Q: The target is the RlpA-like protein double-psi beta-barrel domain-containing protein from Ceratobasidium.

Target sequence: MFSKVFAVATALVGAGSMLTGAAALPANITESAIAARAIDPAGTHTGQLTYFEIGLGACGWWNRNDEWVAAISHELYDNYPGYAGGNPNNNPVCGRTASITYGGKTITVGIVDRCEGCALWDVDLSPSAFQQFAPLASGRLYGATWHFN

Starting minibinder sequence: MRVVRIRYEVVAREGDRLLVRGELLLRSPDGDVEVEYEAYLPADVSDDEILAVGDEARRELRARGLIR

The predicted pose of the binder on its target:
Amino acid sequence: MFSKVFAVATALVGAGSMLTGAAALPANITESAIAARAIDPAGTHTGQLTYFEIGLGACGWWNRNDEWVAAISHELYDNYPGYAGGNPNNNPVCGRTASITYGGKTITVGIVDRCEGCALWDVDLSPSAFQQFAPLASGRLYGATWHFN
Amino acid sequence: MRVVRIRYEVVAREGDRLLVRGELLLRSPDGDVEVEYEAYLPADVSDDEILAVGDEARRELRARGLIR
């Protein structure tokens, strides 16, 4: 018999860091060493696909799991051309769409959020978008390609 | 605090079980808190059962008084 195991909830408060309000950004995204200037979003990217439960995203909108939306990596979000920092809702990437191809199938998703745990070109999808490519038990899909529209 | 994001990961496949981790971001006026919730599920689990992990995590957090 397989039963669900009770959750282990771990509150993570970084040593020496301060948890601030929803508009706060990690301090390390505002310096020139990591802001090797804007990251060029053009062209076709290759990355991994994961999924997350949609809610209030970095773009400041409430979205639902049955919408085809996505989060891009924090690196891409924070260094997107024209983004000045400060209020995350004011990123030019907000409201762009992307076409994602995996296993010969292509879908279009709207960009609504920022993914802290993603590598640069990975995409964190709404569950409904991920389900177009694979069952959720797949967890992570490798070798997807995508481009902004 | 309220839950503003749950990211899911299948962290292990152990024979007839999956270990699913939900990474939850809780937001308050004083900042954000990350918590982890893990569940073992049957390997033939449905998509709805995976998403229900988030519902279980919310129920646990509510029972602890961490969210409404």

A: All the structures and binding outcomes here are computed predictions rather than measurements.

Q: Binder S28, in strand 2, and D30, in a loop, make no lasting target contact. Does S28->N with D30->L improve binding?

A: No, the prediction is a regression, and the variant has no reliable bound pose. Trading a loop carboxylate for a hydrophobic group may disfavor the turn, though either substitution could be responsible.

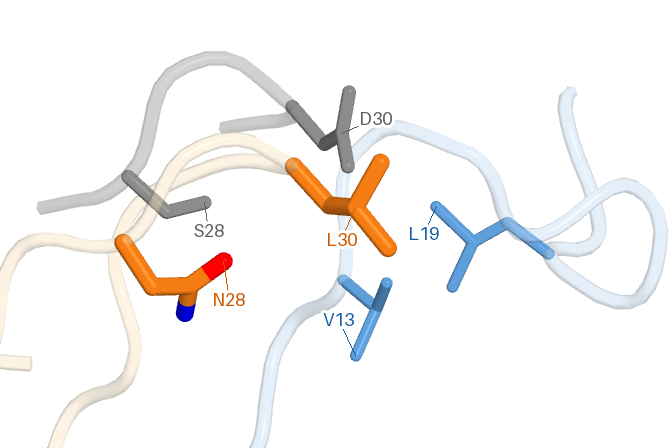
Binder S28->N and D30->L, with old side chains in gray, new ones in orange, and target V13 and L19 in blue. Each close-up shows one of several predicted models, with close polar atoms joined by dashes; the discussion ignores those that don't recur across predictions.

Q: Binder R17, in strand 2, also has no regular target partner. If I order R17->L, should I expect better or worse binding?

A: Worse; predicted binding drops, and the binder's placement becomes uncertain. The contacts don't explain why.

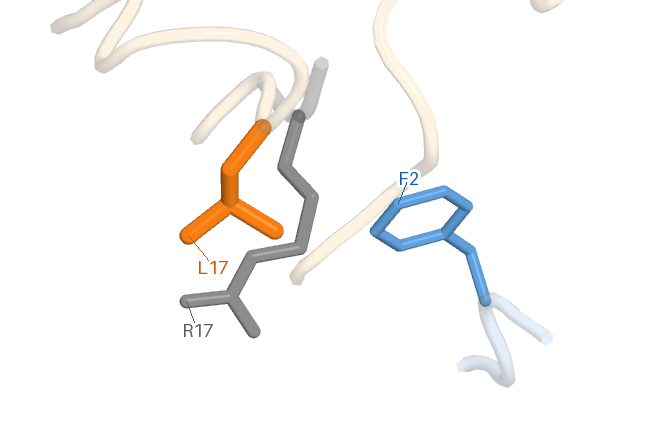
Binder R17->L, overlaid on the earlier pose, with target F2.

Q: Binder R13, in strand 1, hydrogen-bonds to the backbone of target A137 and S138, while L61 in the helix has no stable contact. If we make R13->S and L61->M, do we lose affinity?

A: Yes, predicted affinity falls, and no convincing complex emerges. Serine is probably too short to reach that backbone, although L61->M may contribute.

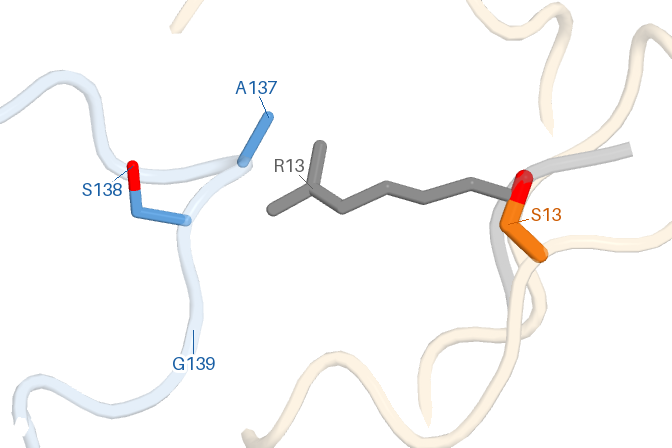
Binder R13->S with target A137, S138 and G139.

Q: Binder I6, in strand 1, rests against target E53 and pairs with its backbone. I50, in the helix, nestles against target Y51, L136 and A137. Are I6->L and I50->F likely to reinforce the interaction?

A: No, they are expected to undermine it, and the pose is unresolved. Phenylalanine may crowd the hydrophobic patch, and leucine favors strands less than isoleucine does.

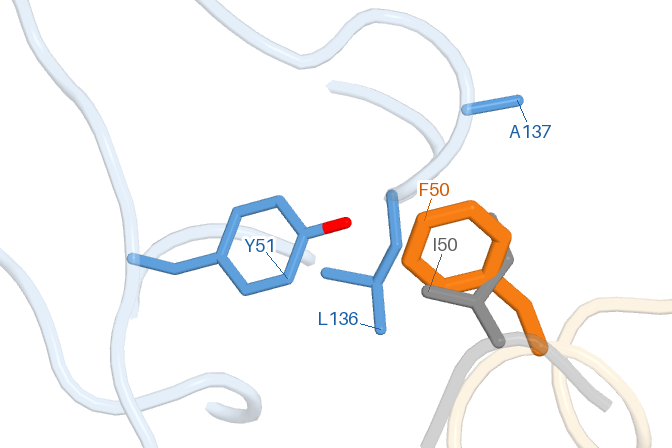
Binder I50->F, overlaid on the earlier pose, with target Y51, L136 and A137.

Q: Also in the helix, binder E56 forms a salt bridge with target K4. Is E56->A, together with I50->T at that hydrophobic patch, an improvement?

A: No, a modelled regression, without a dependable pose. Alanine cannot form the bridge, and threonine offers less nonpolar surface. Both variants at position 50 are consistent with isoleucine fitting well, but neither isolates it.

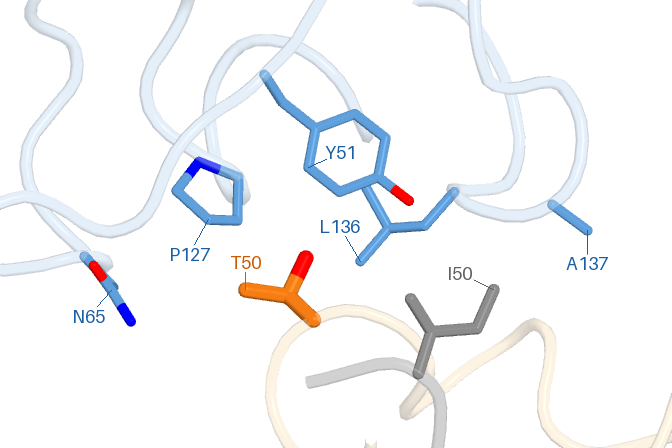
Binder I50->T, overlaid on the earlier pose, with target Y51, L136 and A137.

Q: Binder Y40, in strand 3, just grazes target S3. Would Y40->W bind better or worse?

A: Worse, by prediction, with no clear binding arrangement. The larger ring may be hard to accommodate, but such a faint contact explains little.

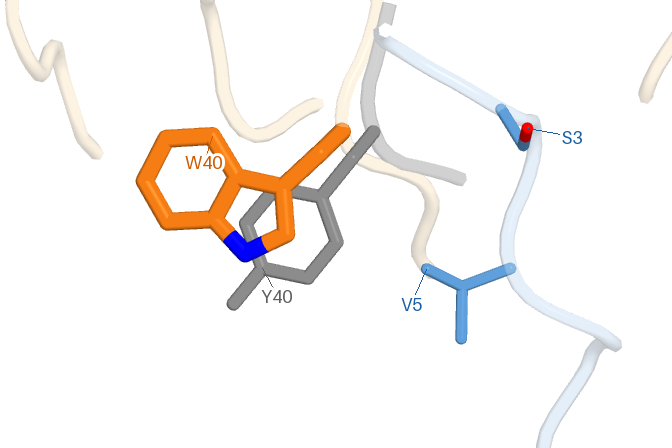
Binder Y40->W, overlaid on the earlier pose, with target S3 and V5.

Q: Neither binder P29, in a loop, nor E49, in the helix, consistently touches the target. Do P29->F and E49->S cost affinity?

A: Yes, computed affinity falls, and the binder cannot be placed reliably. Losing proline's rigidity or glutamate's helical preference might unsettle the fold. The starting sequence remains the working design.

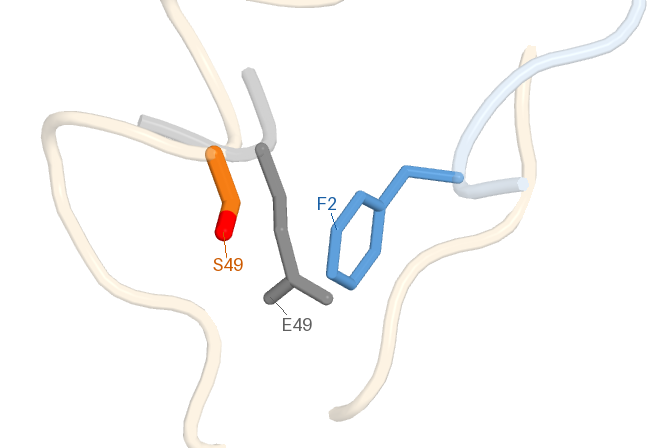
Binder E49->S with target F2.

Q: Binder V33 and L41, both in strand 3, lack persistent target contacts. Are V33->R and L41->K likely to reinforce the interaction?

A: Yes, the predicted gain is large, and this becomes the working design. Neither new side chain holds onto the target, but the pose shifts: binder R5 gains salt bridges with target D113 and D124, and binder R7 hydrogen-bonds to target T50. The benefit seems indirect and cannot be assigned to either substitution alone.

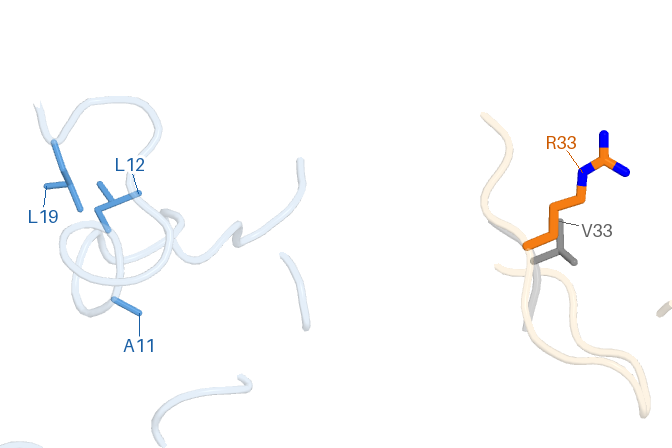
Binder V33->R with target A11, L12 and L19.

Q: Binder Y8, in strand 1, pairs backbones with target Y51 and lies against target Y51, F52 and E53. Does Y8->W improve on the working design?

A: No, it is a predicted regression. Tryptophan touches the same residues, but the backbone hydrogen bond disappears, as does the bond from binder R7 to target T50. Its bulk probably disturbs the strand pairing.

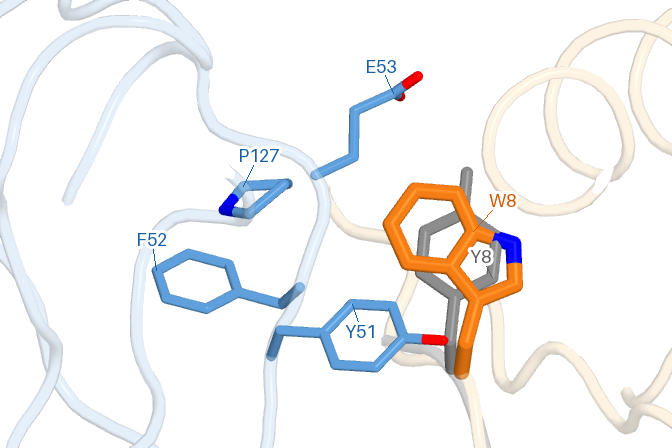
Binder Y8->W with target Y51, F52 and E53.

Q: Target E53 both pairs with binder I6 and forms a salt bridge with binder R58, in the helix. I'm considering ordering I6->V with R58->Q. Better or worse?

A: Far worse in the prediction. Valine keeps the contacts of I6, but glutamine loses hold of target E53. The pose shifts, costing binder R7 its hydrogen bond to target T50 and binder Y8 its contact with target F52. The missing charge is a plausible cause, though it isn't isolated.

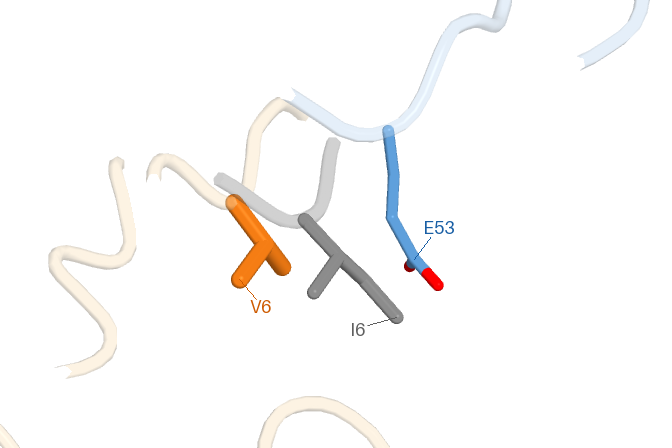
Binder I6->V with target E53.

Q: Binder E9, in strand 1, forms a salt bridge with target R140, while D32 in strand 3 has no regular partner. Do we lose affinity with E9->D and D32->E?

A: No, predicted affinity rises sharply, and both join the working design. D9 keeps the bridge and now also presses against target R140, while E32 stays unengaged. In the shifted pose, binder R7 meets target C115 and C118, although binder D55 nears the like-charged target E53. The shorter acid at position 9 may draw the strand closer, but E32 could also matter.

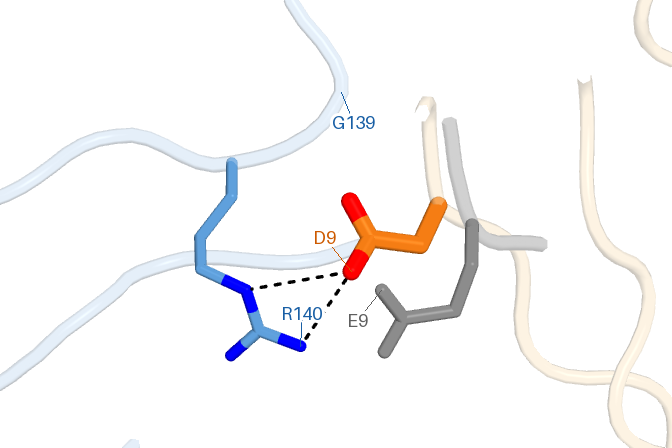
Binder E9->D with target G139 and R140.

Q: Binder D47, in the helix, touches target P135 and L136 and hydrogen-bonds to target Q131 and the L136 backbone. Would D47->Y, with R58->G at the bridge to target E53, reinforce the interaction?

A: No, it is expected to be badly undermined, with no trustworthy pose. Tyrosine may not fit aspartate's small polar site, while glycine removes the charge and could loosen the helix.

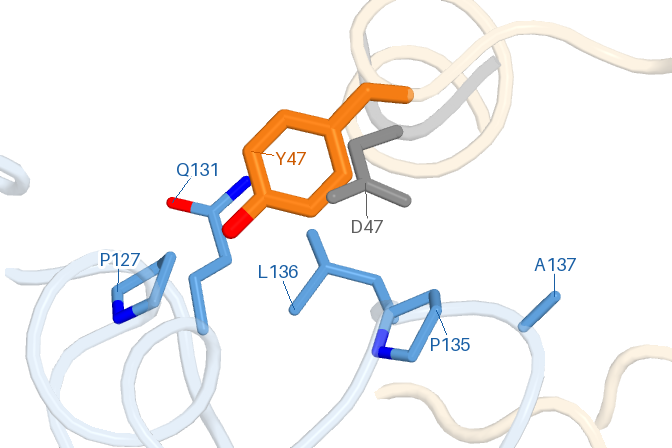
Binder D47->Y, overlaid on the earlier pose, with target Q131, P135 and L136.

Q: Binder E34, in strand 3, only brushes target E116. Is E34->M an improvement when paired with R58->H at that same bridge?

A: No, a computed regression. Methionine settles against target E116, and binder Y8 gains a hydrogen bond to target E53, but histidine makes no lasting contact. Being shorter and mostly neutral, it is probably a poor replacement for arginine.

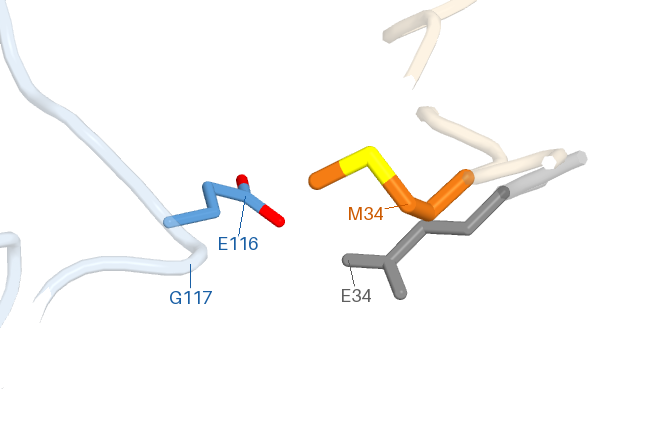
Binder E34->M with target E116 and G117.

Q: Binder D9 bridges to target R140, and L51 in the helix sits against target Y51, P127 and L136. Does D9->Q with L51->M bind better or worse?

A: Much worse, as modelled. Methionine retains leucine's partners, but glutamine lets go of target R140. Binder R5 and R7 also lose contact with target C115, and R7 with target T50. That points toward the lost negative charge without clearing methionine.

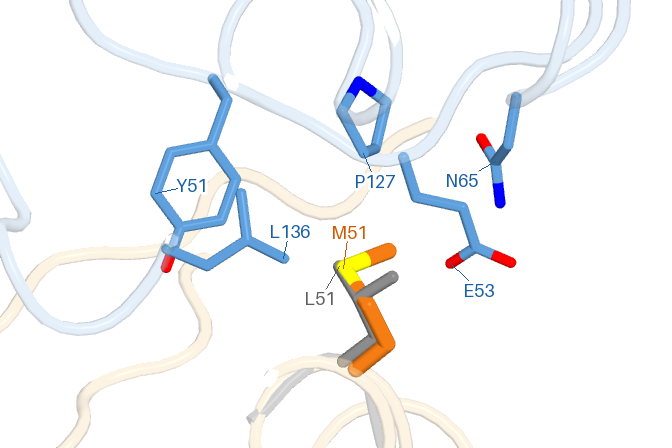
Binder L51->M with target Y51, P127 and L136.

Q: At those same binder positions, facing target R140 and the hydrophobic patch, do D9->R and L51->R lose affinity?

A: Yes, predicted affinity falls steeply, and no credible pose remains. Binder R9 would likely repel target R140, while R51 would bring a charge into nonpolar surroundings.

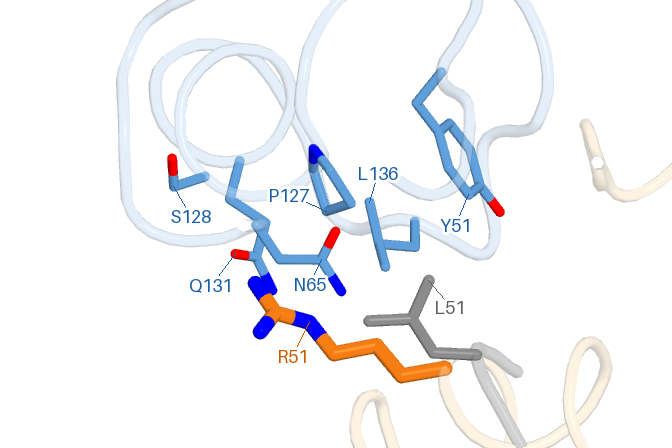
Binder L51->R, overlaid on the earlier pose, with target Y51, P127 and L136.

Q: Binder D47 still bonds to target Q131 and L136, and binder R58 to target E53. Are D47->S and R58->E likely to reinforce binding?

A: No, they are predicted to weaken it greatly. Serine keeps the bond to target Q131 and still touches L136, but loses the backbone bond and the P135 contact. Glutamate finds no partner, presumably repelled by target E53. Binder Y8 gains a hydrogen bond to that residue, yet binder I6, R7 and Y8 all lose some packing.

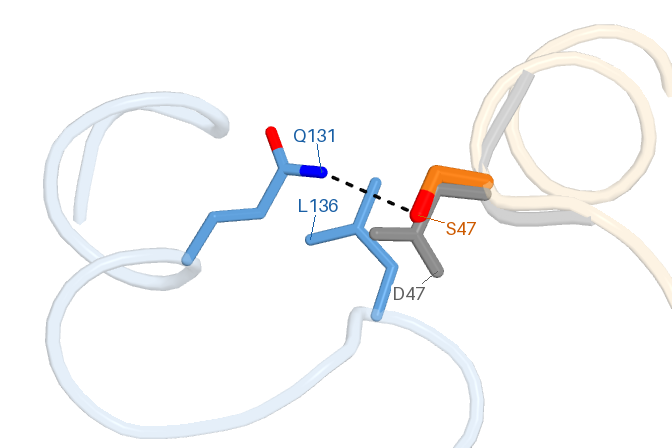
Binder D47->S, with the old binder overlaid on the new pose, beside target Q131 and L136.

Q: Binder Y8 pairs with the backbone of target Y51 and lies along target Y51, F52 and E53. Does Y8->F represent an improvement?

A: Yes, a predicted improvement, and it enters the working design. Phenylalanine preserves both pairing and packing, although binder R7 loses its salt bridge with target D124. Given the tryptophan result, the site seems to prefer a compact ring with no need for a hydroxyl, but the contacts alone don't explain the gain.

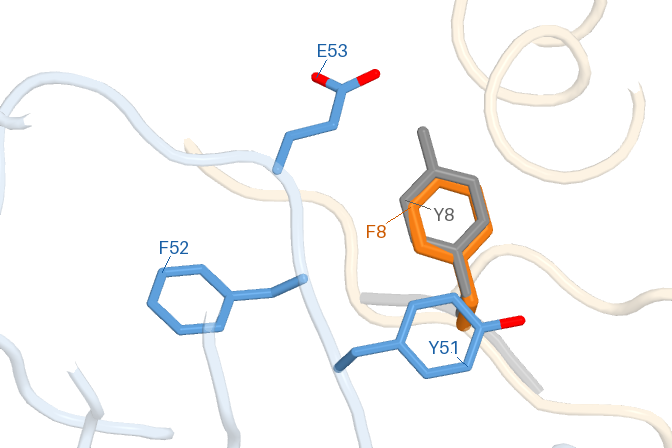
Binder Y8->F with target Y51, F52 and E53.

Q: Binder L25, in strand 2, leans on target E116. Would ordering L25->G give me better or worse binding?

A: Worse; modelled binding drops. Glycine loses that contact. Binder R7 takes over from R5 against target F52, and R5 loses its bridges to target D113 and D124. Leucine may support the sheet that positions this arginine.

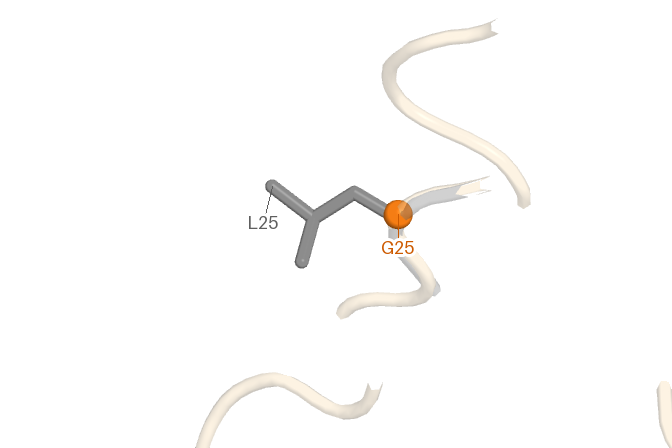
Binder L25->G, with the old binder overlaid on the new pose and no target residue near enough to draw.

Q: Binder V10, in strand 1, touches target A137 and G139, while binder E34 skims target E116. If we make V10->T and E34->R, do we lose affinity?

A: Yes, predicted affinity falls. R34 lies against target E116 and pairs with the backbone of target V8, and binder R5, R7 and D9 gain polar contacts. However, threonine loses valine's contacts, binder F8 stops packing against target F52 and E53, and binder D9 against target R140. The added polar contacts apparently don't repay the lost packing.

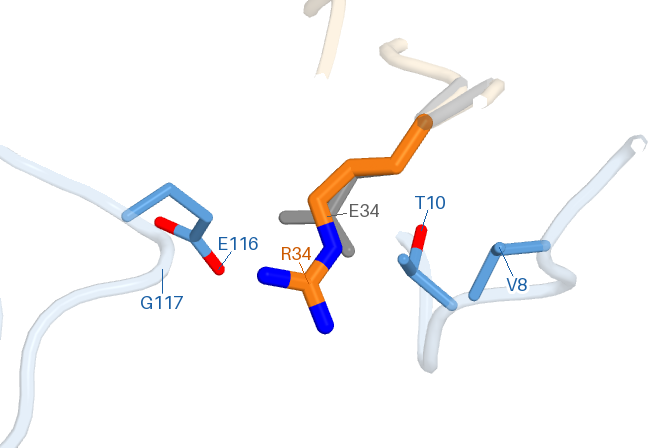
Binder E34->R, with the old binder overlaid on the new pose, beside target V8, T10, E116 and G117.

Q: Which design comes out best overall?

A: The one carrying Y8->F, E9->D, D32->E, V33->R and L41->K. It is predicted to bind far better than the start, with a confidently modelled interface.

Final sequence: MRVVRIRFDVVAREGDRLLVRGELLLRSPDGEREVEYEAYKPADVSDDEILAVGDEARRELRARGLIR

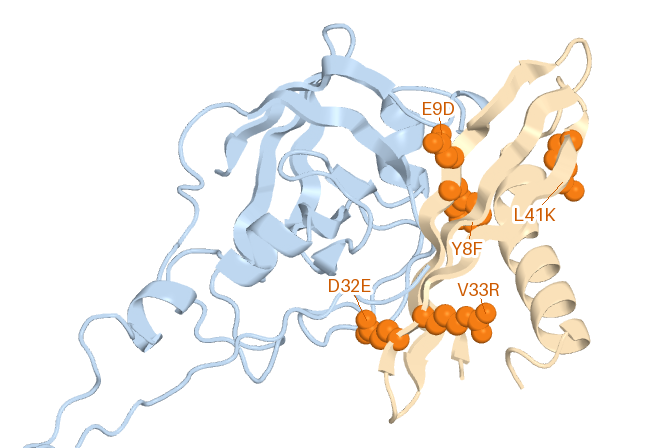
The whole final complex, with the target pale blue, the binder pale orange and side chains that differ from the start as orange spheres.

Q: What does this target want from a binder?

A: The predictions favor a strand whose backbone pairs with target E53 and Y51 through binder positions 6 and 8, with a branched hydrophobic residue at 6 and phenylalanine at 8. Along that strand, binder R5 meets the target's acidic D113, E116 and D124, and binder R7 lies against target T50, C115 and C118. A short acid at 9 suits target R140, and valine at 10 suits target A137 and G139.

On the binder's helix, they favor aspartate at 47 for target Q131 and the L136 backbone, medium aliphatic residues at 50 and 51 for the patch around target Y51 and L136, and arginine at 58 for target E53. Many of these preferences are inferred from contacts and paired substitutions.

They disfavor tryptophan at 8, glycine in place of leucine at 25, removing or reversing the charges at 9 and 58, and polar side chains at 10, 50 or 51. Positions without direct contacts also deserve care, since substitutions there move predicted binding in both directions.